Client: A phenylalanine sits in a hydrophobic loop of my target, a DUF1499 domain-containing protein from Fodinicurvata. What does a minibinder need there?

The target: MSTAQTDVLALSPPATPNWHVAAPDGVREDIAGSRSPLYPLTVAALRTSFRNIVLAQPRISCLYQAQAEREADIYEQRSPVFGFKDVIQVWSLQQNEQPQLSGLVIYSRALTGYYDFGVNRRRVRRWLRDLSRSLERTE

The starting binder: LIRLSSDGRGVPSEDVTREIREIMAEAMAAIRGSGREDPAEPFFVHEVVREVERGFPRVLRAFSEDELEEAKREVVYVLIQELRQ

The predicted pose of the binder on its target:
Amino acid sequence: MSTAQTDVLALSPPATPNWHVAAPDGVREDIAGSRSPLYPLTVAALRTSFRNIVLAQPRISCLYQAQAEREADIYEQRSPVFGFKDVIQVWSLQQNEQPQLSGLVIYSRALTGYYDFGVNRRRVRRWLRDLSRSLERTE
Amino acid sequence: LIRLSSDGRGVPSEDVTREIREIMAEAMAAIRGSGREDPAEPFFVHEVVREVERGFPRVLRAFSEDELEEAKREVVYVLIQELRQ
Repeated sequence: MSTAQTDVLALSPPATPNWHVAAPDGVREDIAGSRSPLYPLTVAALRTSFRNIVLAQPRISCLYQAQAEREADIYEQRSPVFGFKDVIQVWSLQQNEQPQLSGLVIYSRALTGYYDFGVNRRRVRRWLRDLSRSLERTE
Repeated sequence: LIRLSSDGRGVPSEDVTREIREIMAEAMAAIRGSGREDPAEPFFVHEVVREVERGFPRVLRAFSEDELEEAKREVVYVLIQELRQ
């Protein structure tokens, strides 16, 4: 079980096309393939809300829960037929210029294989959509 | 450290696995019989998707609504890898 932590600023995805990063505007735009929204939540509240989304997913294991603000939550999800493993790392960050806002950086990657056929991008898009819908229902 | 497990639906039964392997074998035979087995062919992926979707009703109940499309894509992915051997 890998619980190795990486600072979001040091994140260095591999050259293989089997990962996806979503990040807020102005955060790691060099590797982000899609936008992660900003929410009027604290870093801690946003992290808790997203944990609830992820832990409700099928075939998920939480490998590590962040114990400091700079740490990522680390999850593993197995594919539904053959059990292929993907690892998902999630940082919750305060917006520098608007400190009442927070956003997520989500790094989703396959542990094996060369191509992911869009699995990681679709996962991240769906989980962010579910998060946003969850927050609208509680407002 | 707390580890949370899935609800137990992440591992198909032996019967479902056998049905999926039969779906894959039938799809492979249909694709090879059609003469469109060249992975460089422009419609190759589309043909693989169509054959998997043709067979997938046999295992529909093994997967939740959230998992069904993901399961189909996984089977397509594995079948493409096998056809490229």

Consultant: Every structure and outcome here is computed, and none is measured in an assay. Each design makes replacements in the baseline, the best binder so far. That phenylalanine is the target's Phe82.

Client: Take p.Glu67Leu+p.Val75Ile, in binder helix 4. Glu67 touches target Pro58 and forms a salt bridge with Arg59, while Val75 touches target Val81.

Consultant: The design is predicted to bind far more weakly, with no reliable pose. Leucine cannot pair with arginine's charge, a plausible cause, though neither replacement is isolated.

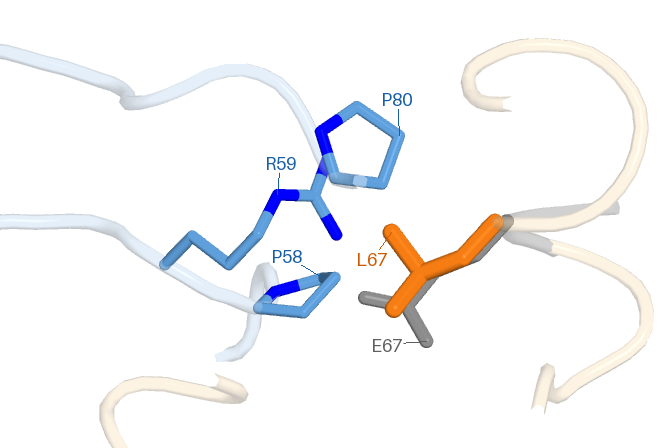
Here p.Glu67Leu is overlaid on the earlier pose, with the old side chain gray, the new orange, and target Pro58, Arg59 and Pro80 blue. Throughout, dashed lines are the polar contacts of just the one model drawn; the text follows the consensus of the predictions, so the two can differ.

Client: What about p.Ser6Ala+p.Glu74Thr+p.Tyr77Lys? Loop residue Ser6 touches target Arg59. In helix 4, Glu74 hydrogen-bonds to target Ser79 and the Val81 and Phe82 backbone, and Tyr77 meets target Phe117.

Consultant: Predicted binding is much weaker, and the placement is uncertain. Threonine is probably too short for those hydrogen bonds, and lysine gives up an aromatic ring.

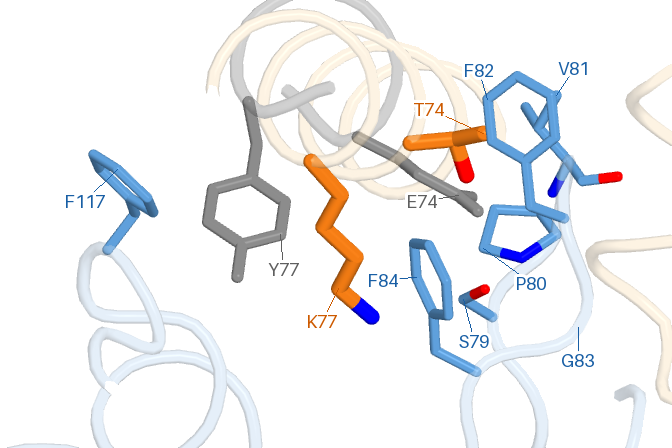
The overlay shows p.Glu74Thr+p.Tyr77Lys beside target Ser79, Phe82 and Phe117.

Client: And p.Arg3Lys+p.Glu70Lys+p.Arg73Pro? Loop residue Arg3 has no lasting contact. In helix 4, Glu70 pairs with target Arg59, and Arg73 lies against target Arg122.

Consultant: These are predicted to weaken binding greatly, leaving no dependable pose. Lysine may repel the target's arginines, and proline may disrupt the helix.

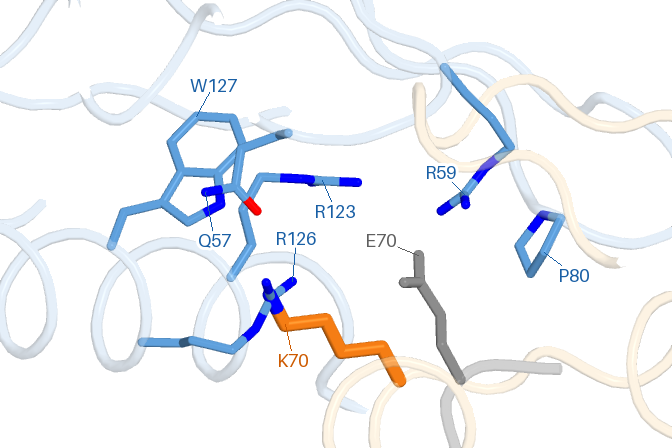
The overlay shows p.Glu70Lys near target Arg59, Arg123 and Arg126.

Client: How does p.Tyr77Trp+p.Val78Tyr fare? Tyr77 touches target Phe117, and its neighbour Val78 touches target Phe82 and Phe84.

Consultant: It is predicted to bind more weakly. Trp77 adds target Phe84, Gly113 and a hydrogen bond to the Tyr115 backbone, while Tyr78 keeps both phenylalanines. The contacts don't explain the loss.

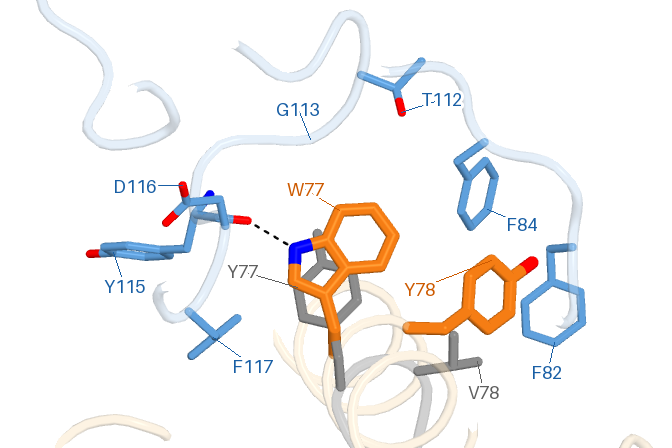
Target Phe82, Phe84, Tyr115 and Phe117 appear with p.Tyr77Trp+p.Val78Tyr.

Client: Consider p.Arg3Tyr+p.Phe63Met+p.Tyr77Ser. Arg3 has no stable partner, loop residue Phe63 rests on target Pro80 and Val81, and Tyr77 on target Phe117.

Consultant: Much weaker binding is predicted, without a trustworthy pose. Losing two aromatic rings plausibly costs hydrophobic packing.

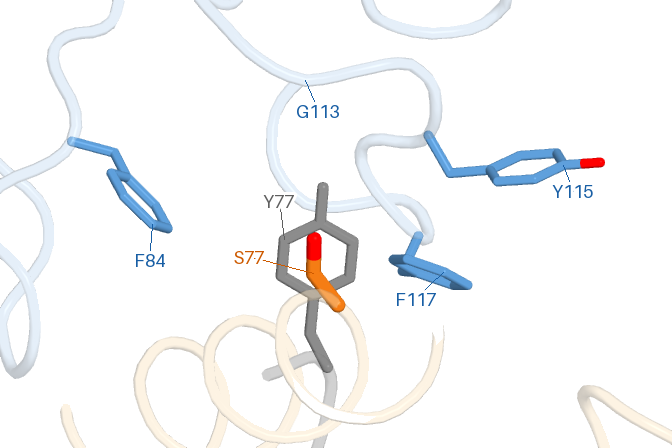
Target Phe84, Tyr115 and Phe117 appear with p.Tyr77Ser.

Client: What of p.Ser5Ala+p.Arg21Asn? Loop residue Ser5 grazes target Ile60, and Arg21, in helix 1, touches target Phe82.

Consultant: Predicted binding is about the same, so the baseline stays. Both contacts disappear, suggesting that neither contributes much.

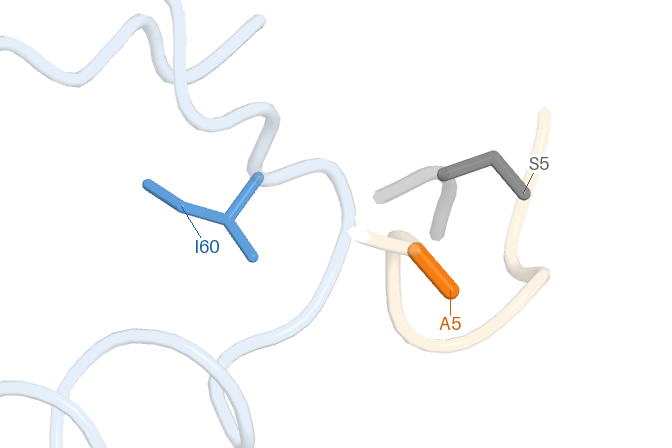
Target Ile60 appears with p.Ser5Ala.

Client: And p.Arg21His+p.Glu74Ala? Arg21 touches target Phe82, and Glu74 hydrogen-bonds to target Ser79 and the adjoining loop.

Consultant: The pair is predicted to weaken binding. The pose changes and His21 has no stable contact. Ala74 touches target Phe82 and Phe84 without the hydrogen bonds, which is the likelier cost.

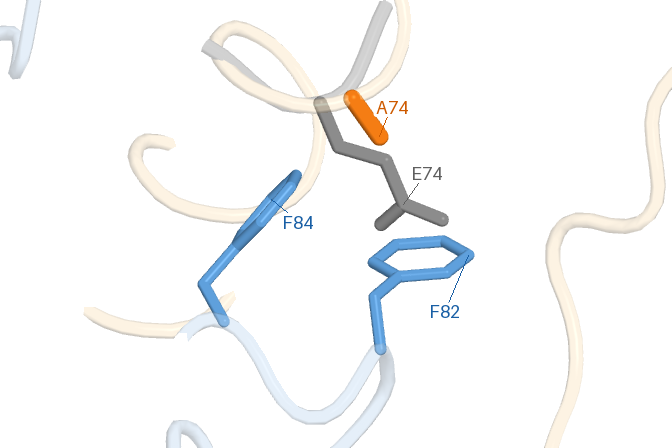
Target Phe82 and Phe84 appear with p.Glu74Ala, the old binder overlaid on the new pose.

Client: How about p.Leu4Ala+p.Pro12Gly, both in loop positions? Leu4 has no lasting contact, and Pro12 touches target Val81.

Consultant: Binding is predicted to be essentially unchanged, and neither is kept. Gly12 loses that contact and binder Glu67 stops packing against target Arg59, so both contacts seem dispensable here.

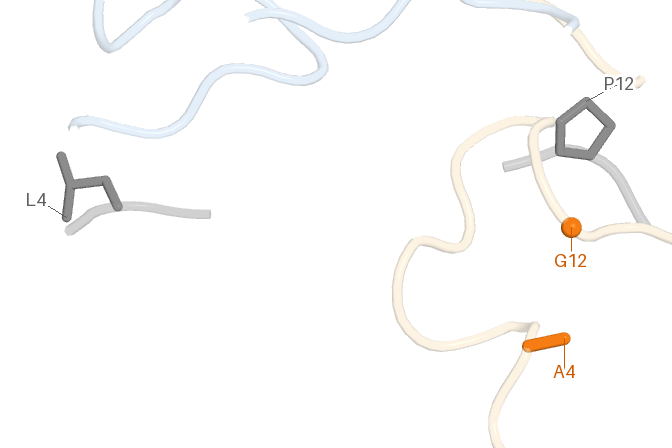
The overlay shows p.Leu4Ala+p.Pro12Gly, with no target residue close enough to draw.

Client: What happens with p.Leu4Glu+p.Glu70Asp+p.Tyr77Trp? Leu4 has no partner, Glu70 meets target Arg59 and Pro80, and Tyr77 meets target Phe117.

Consultant: Predicted binding holds about level, and the baseline stays. Asp70 pairs with target Arg122 and Arg126 instead, and Trp77 adds target Phe84 and Gly113. An acid apparently has alternative partners among these arginines.

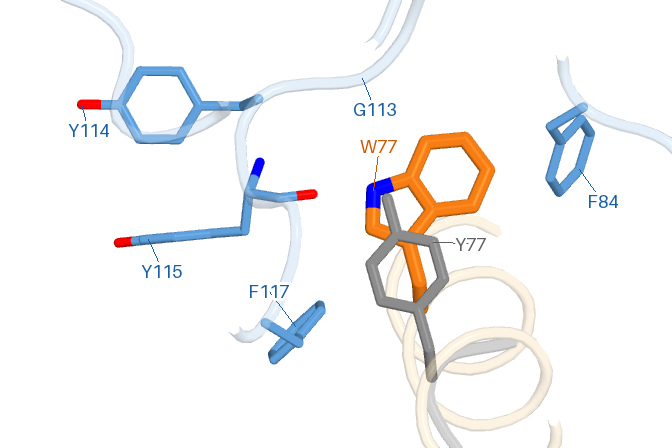
Target Phe84, Gly113 and Phe117 appear with p.Tyr77Trp.

Client: And p.Arg3Asp+p.Phe63Asn? Only Phe63 has stable contacts, with target Pro80 and Val81.

Consultant: This design is predicted to bind far more weakly and cannot be placed reliably. Polar asparagine probably suits that hydrophobic pair poorly.

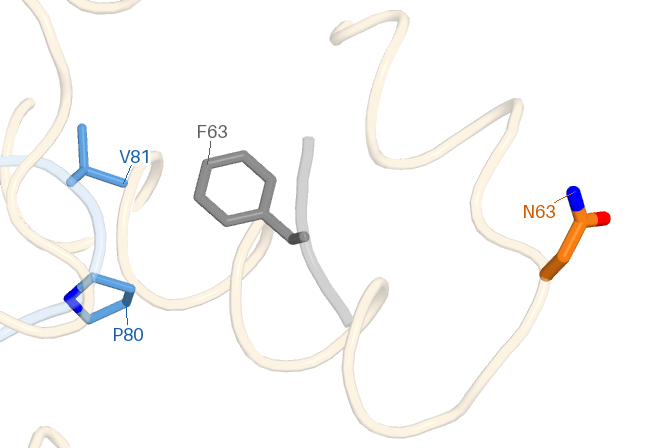
The overlay shows p.Phe63Asn beside target Pro80 and Val81.

Client: Take p.Phe63Met+p.Val78Ala. Phe63 covers target Pro80 and Val81, and Val78 meets target Phe82 and Phe84.

Consultant: Together they are predicted to weaken binding sharply, with no settled pose. Both remain nonpolar, so shape and size may matter too.

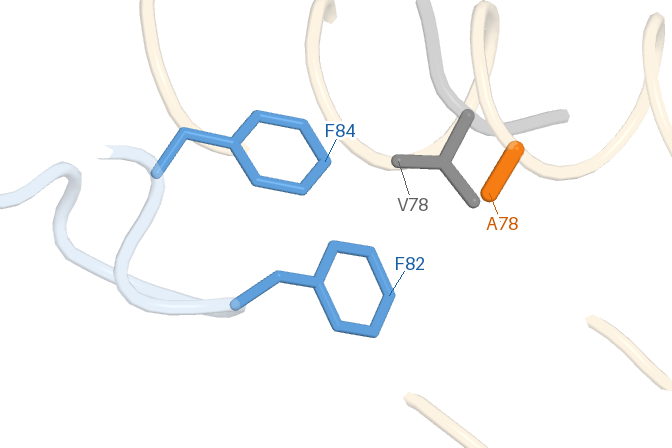
Target Phe82 and Phe84 appear with p.Val78Ala.

Client: What about p.Phe63Tyr+p.Glu67Ile? Phe63 has those same partners, and Glu67 pairs with target Arg59.

Consultant: Binding is predicted to be far weaker, and the pose is unresolved. Isoleucine cannot form the salt bridge, and tyrosine's hydroxyl may be awkward to bury. Either could be responsible.

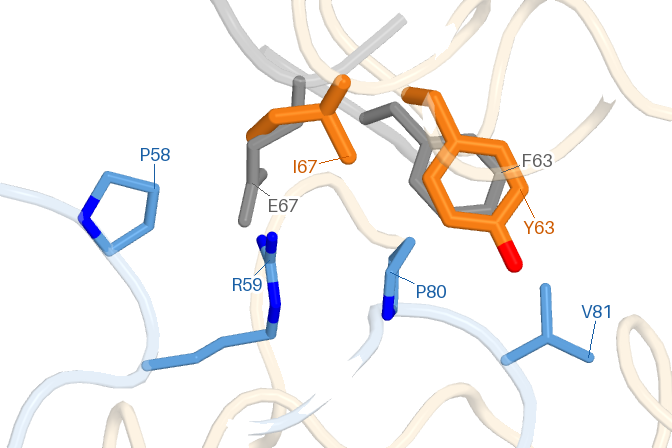
Target Pro58, Arg59, Pro80 and Val81 appear with p.Phe63Tyr+p.Glu67Ile.

Client: And p.Arg3Asn+p.Glu53Met? Neither Arg3 nor Glu53, in helix 2, consistently touches the target.

Consultant: It is predicted to bind more tightly and becomes the baseline. Neither new residue makes a stable contact, but the pose shifts. Binder Pro42 and Phe43 reach target Tyr115, and Phe43 also meets target Phe117. Binder Arg73 leaves the like-charged target Arg122, and Pro12 leaves target Val81. The benefit seems indirect and cannot be assigned to either replacement.

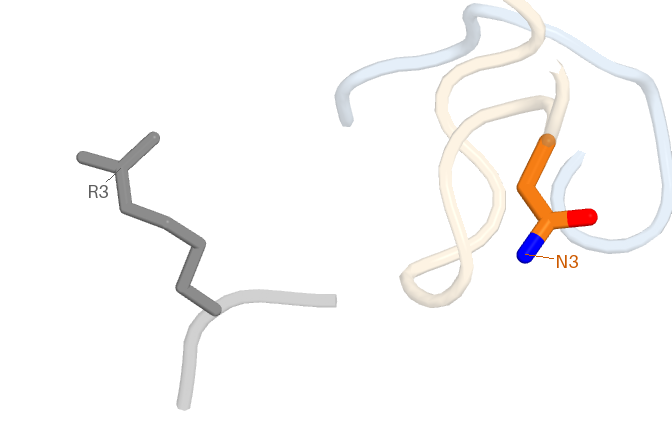
The overlay shows p.Arg3Asn, with no target residue close enough to draw.

Client: How does p.Met53Glu+p.Glu74Asp fare? Met53 has no partner, while Glu74 now hydrogen-bonds to target Ser79 and the backbone of Val81, Phe82 and Gly83.

Consultant: It is predicted to bind much more weakly. Asp74 keeps those bonds except the one to target Gly83, and binder Pro42 and Phe43 lose their aromatic partners. The shorter acid, the reversal at position 53, or both may be responsible.

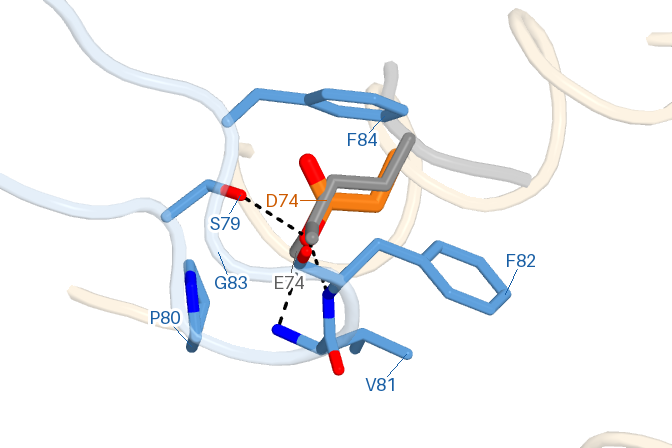
Target residues Ser79 through Phe84 appear with p.Glu74Asp.

Client: Consider p.Leu1Phe+p.Ala30Glu+p.Val75Ile. Terminal Leu1 and Ala30, in helix 1, lack stable contacts, and Val75 now just brushes target Phe82.

Consultant: These are predicted to strengthen binding, and all three join the baseline. Their contacts are unchanged and don't explain the gain. Ile75 is tolerated here, which points toward p.Glu67Leu in the first design's loss.

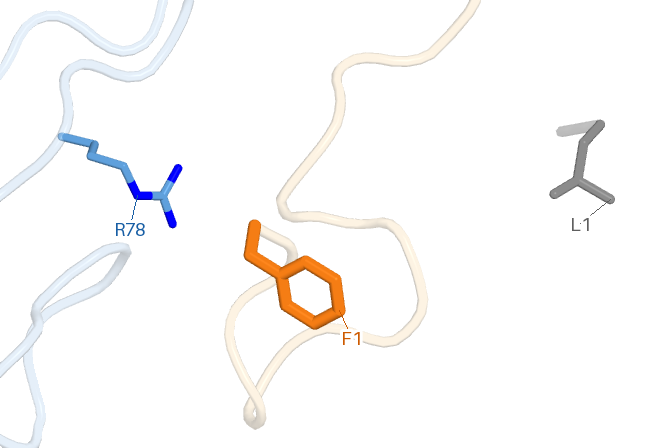
The overlay shows p.Leu1Phe near target Arg78.

Client: What of p.Glu74Tyr+p.Val76Ala? Glu74 hydrogen-bonds to the target loop, and Val76, also in helix 4, now touches target Phe117.

Consultant: Far weaker binding is predicted, with no credible placement. Bulky tyrosine probably cannot reproduce the carboxylate's bonds, and alanine offers less packing surface.

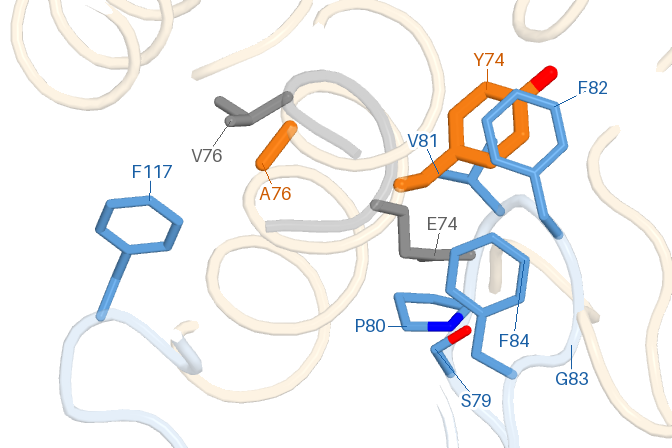
The overlay shows p.Glu74Tyr+p.Val76Ala beside target Ser79, Phe82 and Phe117.

Client: And p.Phe1Leu+p.Glu67Leu+p.Val76Thr? Phe1 has no lasting contact, Glu67 pairs with target Arg59 and touches Pro80, and Val76 meets target Phe117.

Consultant: They are predicted to weaken binding greatly, leaving the pose uncertain. The lost salt bridge is again a suspect, though the other replacements may contribute.

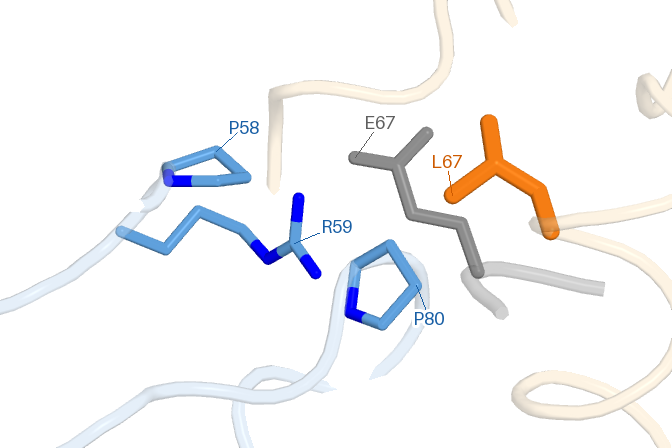
Target Pro58, Arg59 and Pro80 appear with p.Glu67Leu.

Client: Which design is best overall?

Consultant: The one carrying p.Leu1Phe+p.Arg3Asn+p.Ala30Glu+p.Glu53Met+p.Val75Ile. It is predicted to bind far more tightly than the start, with a confidently modelled interface.

Its sequence: FINLSSDGRGVPSEDVTREIREIMAEAMAEIRGSGREDPAEPFFVHEVVREVMRGFPRVLRAFSEDELEEAKREIVYVLIQELRQ

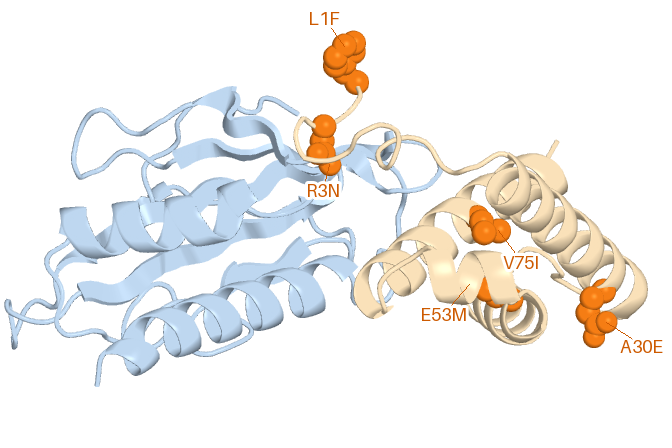
The whole complex shows the target in pale blue and the binder in pale orange, with side chains changed from the start as orange spheres.

Client: So what does this target want?

Consultant: The predictions favor glutamate at binder position 74, reaching target Ser79 and the backbone of Val81 and Phe82. They favor hydrophobic packing around it, with binder Phe63 on target Pro80 and Val81, and binder Ile20, Met24 and Val78 against the same loop. An aromatic at binder position 77 meets target Phe84, while binder Pro42, Phe43 and Val76 cover the target's Tyr115 and Phe117 patch.

Acids suit the target's arginines: binder Glu67 and Glu70 pair with target Arg59, and binder Asp66 with target Arg122 and Arg126. Positions outside the interface also deserve attention, since both gains include them.

The predictions disfavor replacing binder Phe63 or Glu74, putting a hydrophobic residue at 67, or introducing lysine at 70 with proline at 73. Because every design combines replacements, each of these preferences remains an inference.